Scientist: The target is a PilZ domain-containing protein from Erythrobacter: MGTLLTPSRTQPVLIKDVSATGAKILVRRPVRDKTGLLAWEDRKVWCEVVWVDGLMLGLHFLEAQAVEEDDF

The starting nanobody, numbered sequentially along its chain, is: QVQLVETGGGSVQAGDSLTLSCAASERLSSFDMLGWYRQVPGKEREPVAALSVSGGSTNYADSVEGRFTISRDNAKNTMYLRMSSLKPEDTAVYYCAAHTITSSGVVHVYWGQGTQVTVSS

The predicted pose of the binder on its target:
């Protein structure tokens, strides 16, 4: 579970996958903003939206996060 | 309580430039996102420009990209919106905003009282 803050709105999101450089998330409302702040698991990271498929978003972290997970 | 105060609005002619200021009662580093919004009577408030405090990234509405610039001066606890090549459709009340978000997802938004910008042809 996470929260996405964009200039247009704040919404809860479901995080489907996370890597050192990005995340795949499911939003409740369509996102047209190009960037936003993703908060989850005691982390906050500025993101660029790199693709949109309906309510699924691919995010690229503008600052790499240290995570011990496989990449996407 | 966080206080934000806009200044710098006014009436100008199309093609002119204008810079808005927003003074905060707290250090800008205490916020996660800073932004400018505008509202025309009868319409919803819309985002114009936003700035990531920690990352330094900016985001602009398509209608203002290339003409408007958001910036900040941390020493003065002040953010700015530099508006150039103004058009009559930029006429609106402009609001500054500051956002915080915790890692658990709790968001607070603080708004200024707004400043009028009027652009005549």
């Amino acid at each position: 579970m996470g929260t996405l803050l964009t200039p247009s709105r704040t919404q809860p999101v479901l995080i489907k996958d996370v890597s050192a450089t990005g995340a795949k998330i499911l939003v409740r409302r369509p996102v047209r903003d190009k960037t936003g702040l993703l908060a989850w698991e005691d982390r906050k990271v500025w993101c660029e939206v790199v693709w949109v498929d309906g309510l699924m978003l691919g995010l690229h972290f503008l600052e790499a996060q240290a995570v011990e997970e496989d990449d996407f | 309580q966080v206080q934000l105060v806009e200044t710098g609005g006014g009436s100008v002619q199309a093609g002119d430039s204008l810079t808005l200021s927003c003074a905060a009662s707290e250090r800008l580093s205490s916020f996660d996102m800073l932004g400018w919004y505008r509202q025309v009577p009868g319409k919803e408030r819309e985002p114009v420009a936003a700035l990531s405090v920690s990352g330094g990234s900016t985001n602009y509405a398509d209608s203002v990209e290339g003409r408007f610039t958001i910036s900040r001066d941390n020493a003065k606890n002040t953010m700015y919106l530099r508006m150039s090549s103004l058009k009559p459709e930029d006429t609106a009340v402009y609001y500054c905003a500051a956002h915080t978000i915790t890692s658990s997802g709790v968001v607070h938004v603080y708004w200024g009282q707004g400043t009028q910008v009027t652009v005549s042809s």

Colleague: All the structures and binding effects here are computed predictions, not measurements.

Scientist: What happens with Ile101 to Tyr, in the nanobody's CDR3?

Colleague: The mutant is predicted to bind more weakly. Ile101 nestles against the target's Thr3, Leu5, Leu37 and Ala39, and its backbone hydrogen-bonds to the target's Lys44. With Tyr, the model finds no reliable pose. A long, rigid ring may not fit this largely nonpolar patch, and the starting design remains the parent.

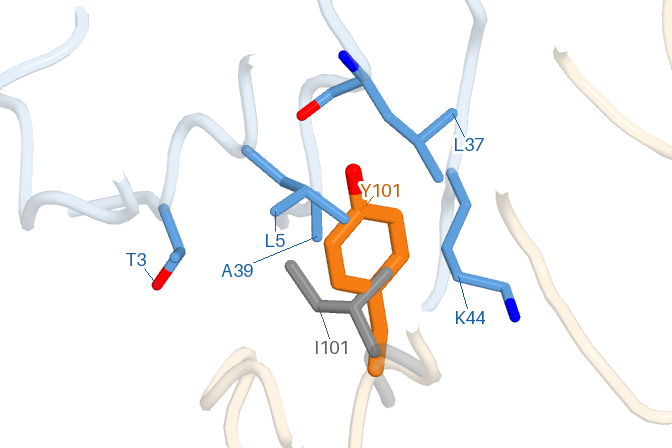
Ile101 to Tyr, overlaid on the parent's pose near target Thr3, Leu5, Leu37, Ala39 and Lys44, with the old side chain gray, the new one orange and the target blue. In every panel, a dashed line is a polar contact in that particular model; the text goes by what most predictions agree on, which may be fewer bonds.

Scientist: How about Asp32 to Tyr and Met33 to Phe in CDR1, with Ser103 to Arg in CDR3?

Colleague: That mutant is less likely to bind, by the model. In the parent, Asp32 forms a salt bridge with the target's Lys44 and touches Leu37. Met33 lies against target Leu5, Thr6, Pro7 and Trp46, and Ser103 against Asp42 and Arg43. The mutant's placement is uncertain. Lost charge pairing or added bulk could be responsible, but no single edit can be blamed.

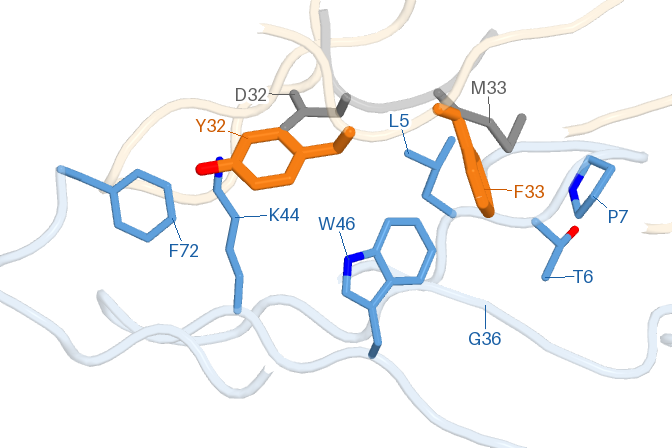
Met33 to Phe and Asp32 to Tyr, with target Leu5, Pro7, Lys44 and Trp46.

Scientist: And Ser57 to Ala, in CDR2?

Colleague: Predicted binding is about the same. Ser57 only grazes the target's Trp46 and Leu62, while Ala rests on Trp46. The hydroxyl seems to contribute little, and the parent keeps Ser.

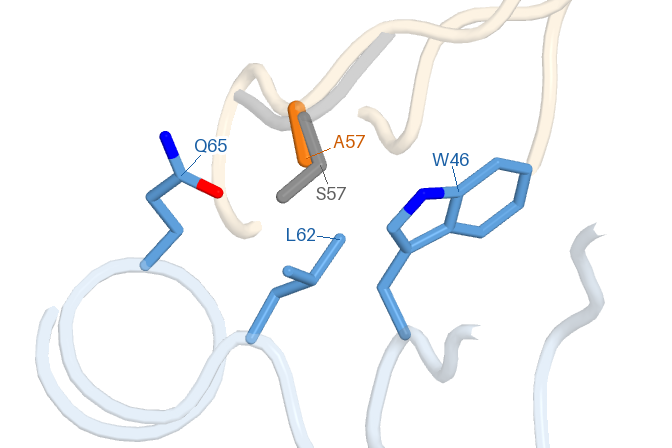
Ser57 to Ala near target Trp46, Leu62 and Gln65, with the parent overlaid on the new pose.

Scientist: What does Ala50 to Arg do, also in CDR2?

Colleague: The modelled interaction gets weaker. Ala50's methyl group sits against Pro7, in a target loop, and the Arg mutant has no dependable pose. There is probably too little room for a long, charged side chain.

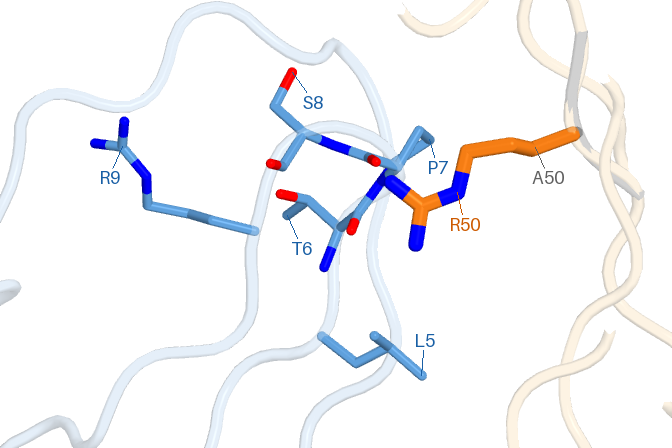
Ala50 to Arg, overlaid on the parent's pose near target Thr6, Pro7, Ser8 and Arg9.

Scientist: And Ala50 to Lys?

Colleague: This too is predicted to bind more weakly. Ala's contact with the target's Pro7 again gives way to an uncertain pose. Lys and Arg are both long and positive, so the two mutants can't tell us whether size or charge is the trouble. Ala50 stays.

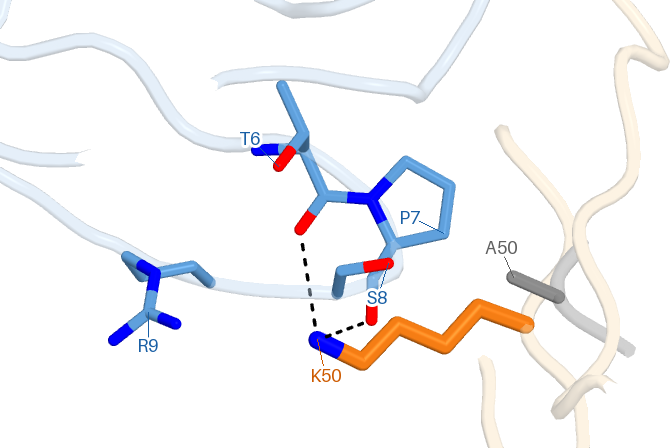
Ala50 to Lys, with target Thr6, Pro7, Ser8 and Arg9.

Scientist: What about Ser103 to Val by itself?

Colleague: By the model, it is more likely to bind. Val keeps Ser's contacts with the target's Asp42 and Arg43 and also reaches Lys44. Those residues are charged, but Arg and Lys have long hydrocarbon stems, which may give a small nonpolar group something to lean on. This mutant becomes the parent.

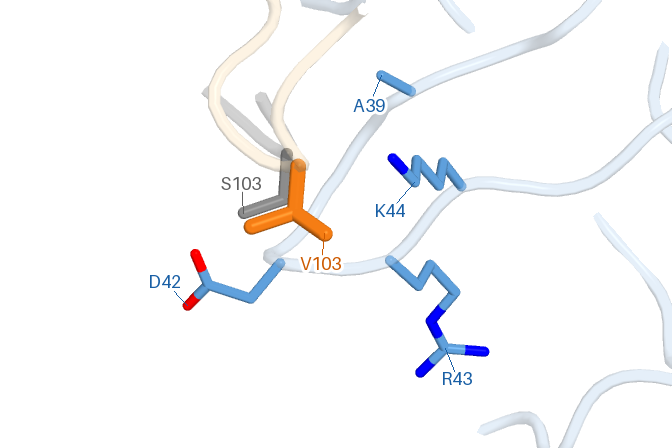
Ser103 to Val, with target Ala39, Asp42, Arg43 and Lys44.

Scientist: On that parent, how does Ser54 to Arg in CDR2 fare?

Colleague: It is predicted to bind more weakly. Ser54 hydrogen-bonds to the target's Trp46. Arg loses that bond and merely brushes target Ala66, Val67 and Glu68. It may be too large to sit where Ser does, and it finds no firm contact elsewhere.

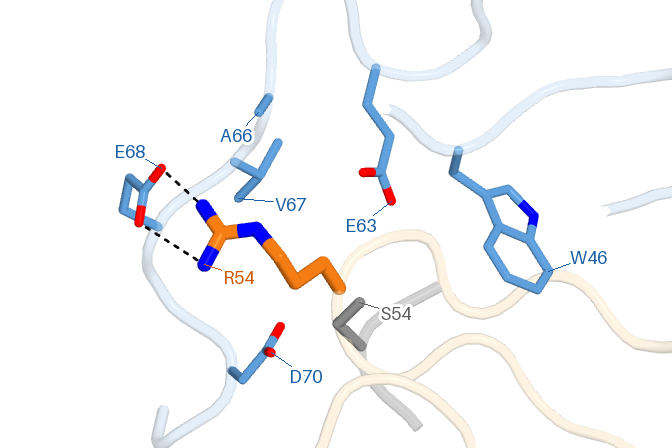
Ser54 to Arg, with target Trp46, Ala66, Val67 and Glu68.

Scientist: Back in CDR1, what about Met33 to Val?

Colleague: The modelled interaction gets much weaker, and no convincing pose emerges. Met33 spans the target's Leu5, Thr6, Pro7 and Trp46. Val is also nonpolar, but short and branched, so Met's reach and flexibility are probably what let it touch both the target's N-terminal stretch and Trp46.

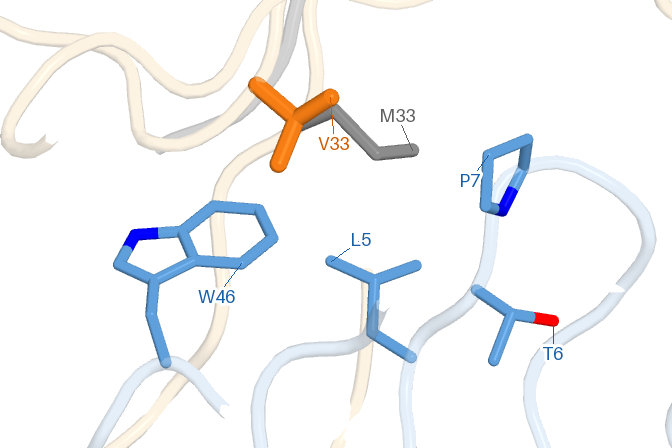
Met33 to Val, overlaid on the parent's pose near target Leu5, Thr6, Pro7 and Trp46.

Scientist: Suppose we combine Asp32 to Met, Ser57 to Leu and Val103 to Glu.

Colleague: That mutant is far less likely to bind, by the model, which can't place it with confidence. Met cannot make Asp32's salt bridge to the target's Lys44, and Glu puts a negative charge where Val touches target Asp42, Arg43 and Lys44. Ser57 only skims target Thr35 in this parent, so it has little to lose. How the damage divides among the edits is unknown.

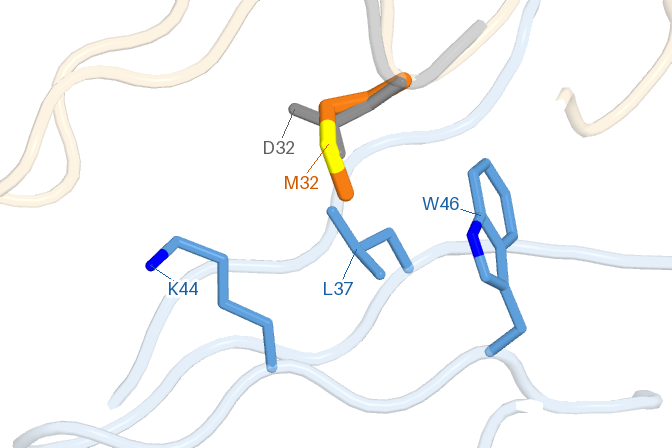
Asp32 to Met, with target Leu37, Lys44 and Trp46.

Scientist: What does Ile101 to Arg give?

Colleague: A far weaker modelled interaction, with no trustworthy pose. Arg would bring a charge into the patch Ile covers around the target's Leu5, Leu37 and Ala39, close to its positive Lys44. Taken with the Tyr mutant, this suggests the site prefers a medium-sized aliphatic side chain.

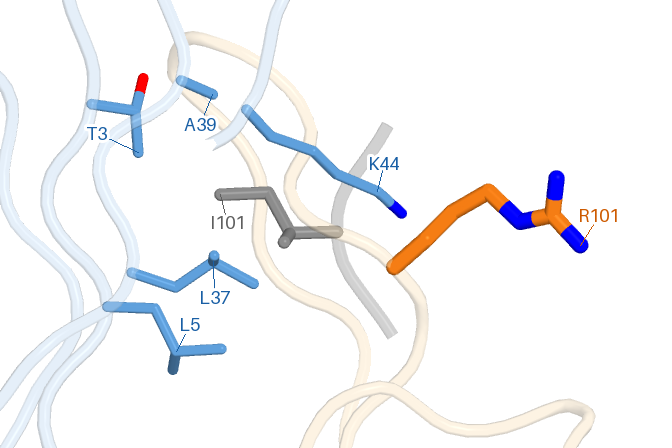
Arg in place of Ile101, overlaid on the parent's pose near target Thr3, Leu5, Leu37, Ala39 and Lys44.

Scientist: And Gly55 to Ile, in CDR2?

Colleague: This mutant is predicted to bind much more tightly. Gly, with no side chain, hardly reaches the target's Trp46, whereas Ile lies against both Trp46 and Leu62. Covering those hydrophobic groups likely explains the gain, even though the nanobody's framework Pro47 loses contact with target Ser8. This is the new parent, carrying Ile55 and Val103.

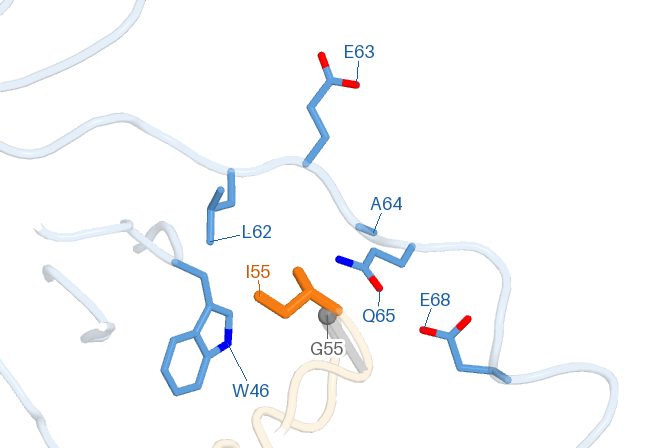
Gly55 to Ile near target Trp46, Leu62 and Gln65, with the preceding parent overlaid on the new pose.

Scientist: What if we then change Ile55 to Pro?

Colleague: The modelled interaction becomes much weaker. Pro still touches the target's Trp46 but misses Leu62, and the neighbouring Ser54 loses its hydrogen bond to Trp46. Pro47 regains target Ser8, which evidently doesn't compensate. Proline's shorter reach and constrained backbone may both ill suit this loop, so Ile55 stays.

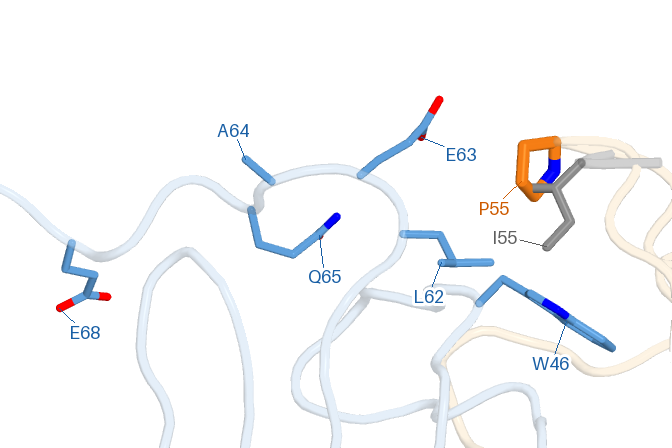
Ile55 to Pro, with target Trp46, Leu62 and Gln65.

Scientist: How does Asp32 to Thr do on its own?

Colleague: By the model, it is much less likely to bind. Thr touches the target's Trp46 but gives up both Leu37 and the salt bridge to Lys44, while Pro47 again picks up target Ser8. With Asp32 edited alone, we have the clearest hint that its charge pairing matters.

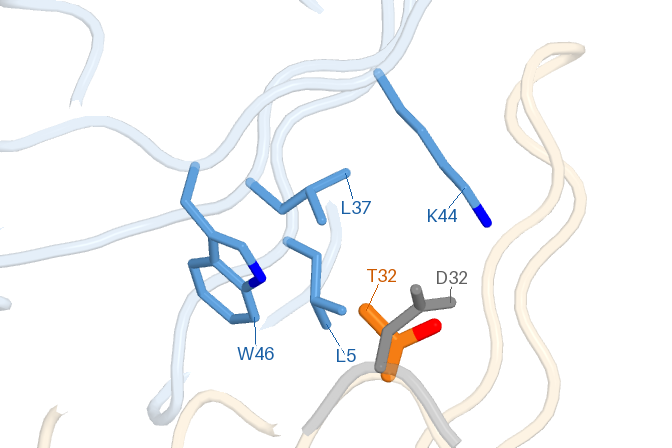
Asp32 to Thr, with target Leu5, Leu37, Lys44 and Trp46.

Scientist: And Ser54 to Val?

Colleague: Predicted binding is far weaker. The hydrogen bond to the target's Trp46 disappears, leaving only a glancing contact with Glu63. As with Arg, a side chain bulkier than Ser may be hard to accommodate here.

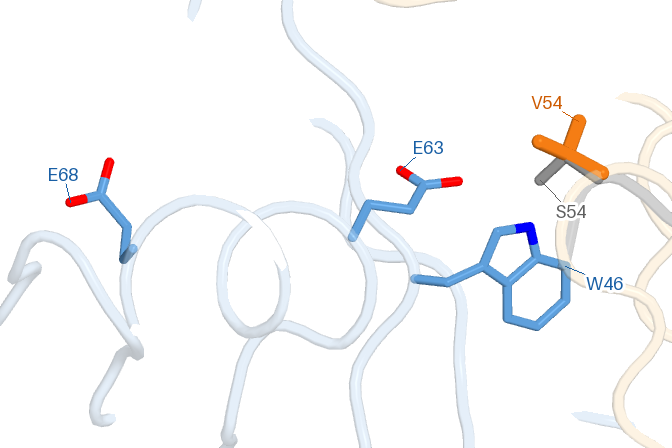
Ser54 to Val, with target Trp46, Glu63 and Glu68.

Scientist: What about Asp32 to Phe, Ile55 to Leu and Ile101 to Lys together?

Colleague: The modelled interaction gets far weaker, and the pose is unresolved. Phe removes the charge that pairs with the target's Lys44, and Lys brings a charge to the patch around target Leu5 and Leu37. Both echo earlier single edits, so we can't tell whether Leu could take over Ile55's contacts with target Trp46 and Leu62.

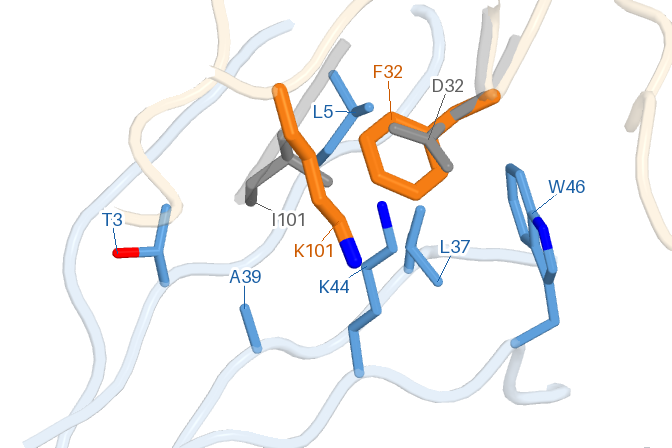
Ile101 to Lys and Asp32 to Phe, overlaid on the parent's pose near target Leu5, Leu37, Lys44 and Trp46.

Scientist: And Ser52 to Ala and Ser57 to Arg in CDR2, with Ile101 to Leu?

Colleague: That mutant is predicted to bind more tightly. Ala52 keeps Ser's contact with the target's Trp46. Arg57 reaches target Leu62, where Ser had no consistent partner. Leu101, aliphatic and the same size as Ile, preserves all its contacts, including the backbone hydrogen bond to target Lys44. Pro47 also recovers target Ser8. The added cover on Leu62 may help, but no edit can be credited alone. All three pass into the new parent.

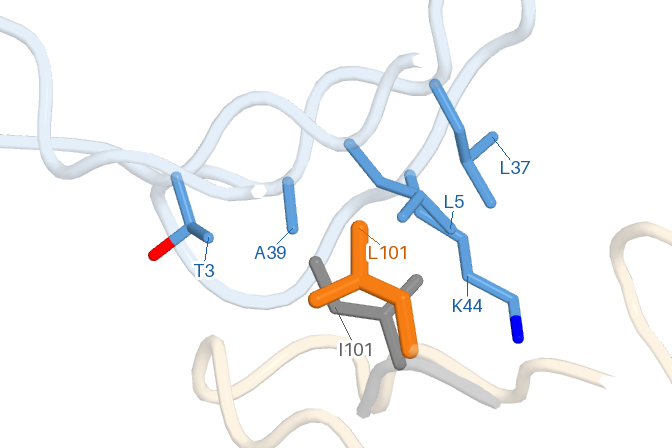
Ile101 to Leu, with target Thr3, Leu5, Leu37, Ala39 and Lys44.

Scientist: What does Ser54 to Ala do?

Colleague: The modelled interaction is essentially unchanged. The hydrogen bond to the target's Trp46 goes, and Ala's backbone bonds to the backbone of target Gln65. So the Trp46 bond looks replaceable, and bulk may better explain the Arg and Val results. The parent keeps Ser54.

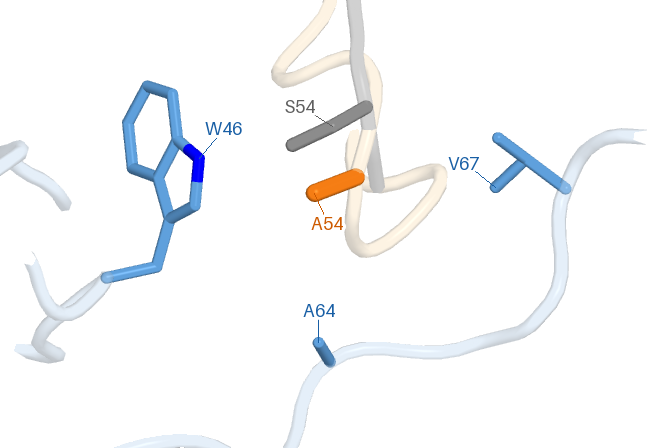
Ser54 to Ala, with target Trp46, Ala64 and Val67.

Scientist: Which design comes out best overall?

Colleague: The current parent, with Ser52 to Ala, Gly55 to Ile, Ser57 to Arg, Ile101 to Leu and Ser103 to Val. It is predicted to bind far more tightly than the starting nanobody, and the model is confident of its interface: QVQLVETGGGSVQAGDSLTLSCAASERLSSFDMLGWYRQVPGKEREPVAALAVSIGRTNYADSVEGRFTISRDNAKNTMYLRMSSLKPEDTAVYYCAAHTLTVSGVVHVYWGQGTQVTVSS

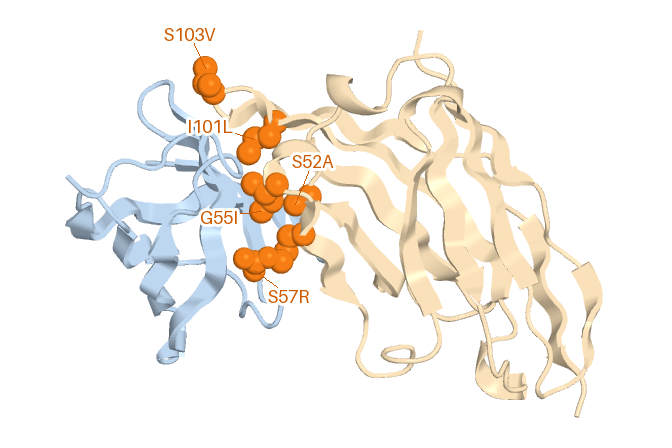
The whole final complex, with the target pale blue, the nanobody pale orange and side chains that differ from the start as orange spheres.

Scientist: So what does this target want from a binder?

Colleague: The predictions favor nonpolar cover over two patches. The target's Trp46 and Leu62 suit Ile at binder position 55, with Ala52 and Arg57 alongside. The patch around target Leu5, Leu37 and Ala39 suits Ile or Leu at 101, and flexible Met33 links Leu5 to Trp46. The target's Lys44 is best served by Asp32's salt bridge, the backbone hydrogen bond from 101 and nonpolar Val103. Target Pro7 sits against small Ala50 and framework Pro47, with Tyr37 hydrogen-bonding to its backbone. Position 54 does best small, as Ser or Ala.

In the binder, the predictions argue against long positive side chains at 50, Tyr or Arg at 101, bulk at 54, Pro at 55, shortening Met33 and giving up the negative charge at 32.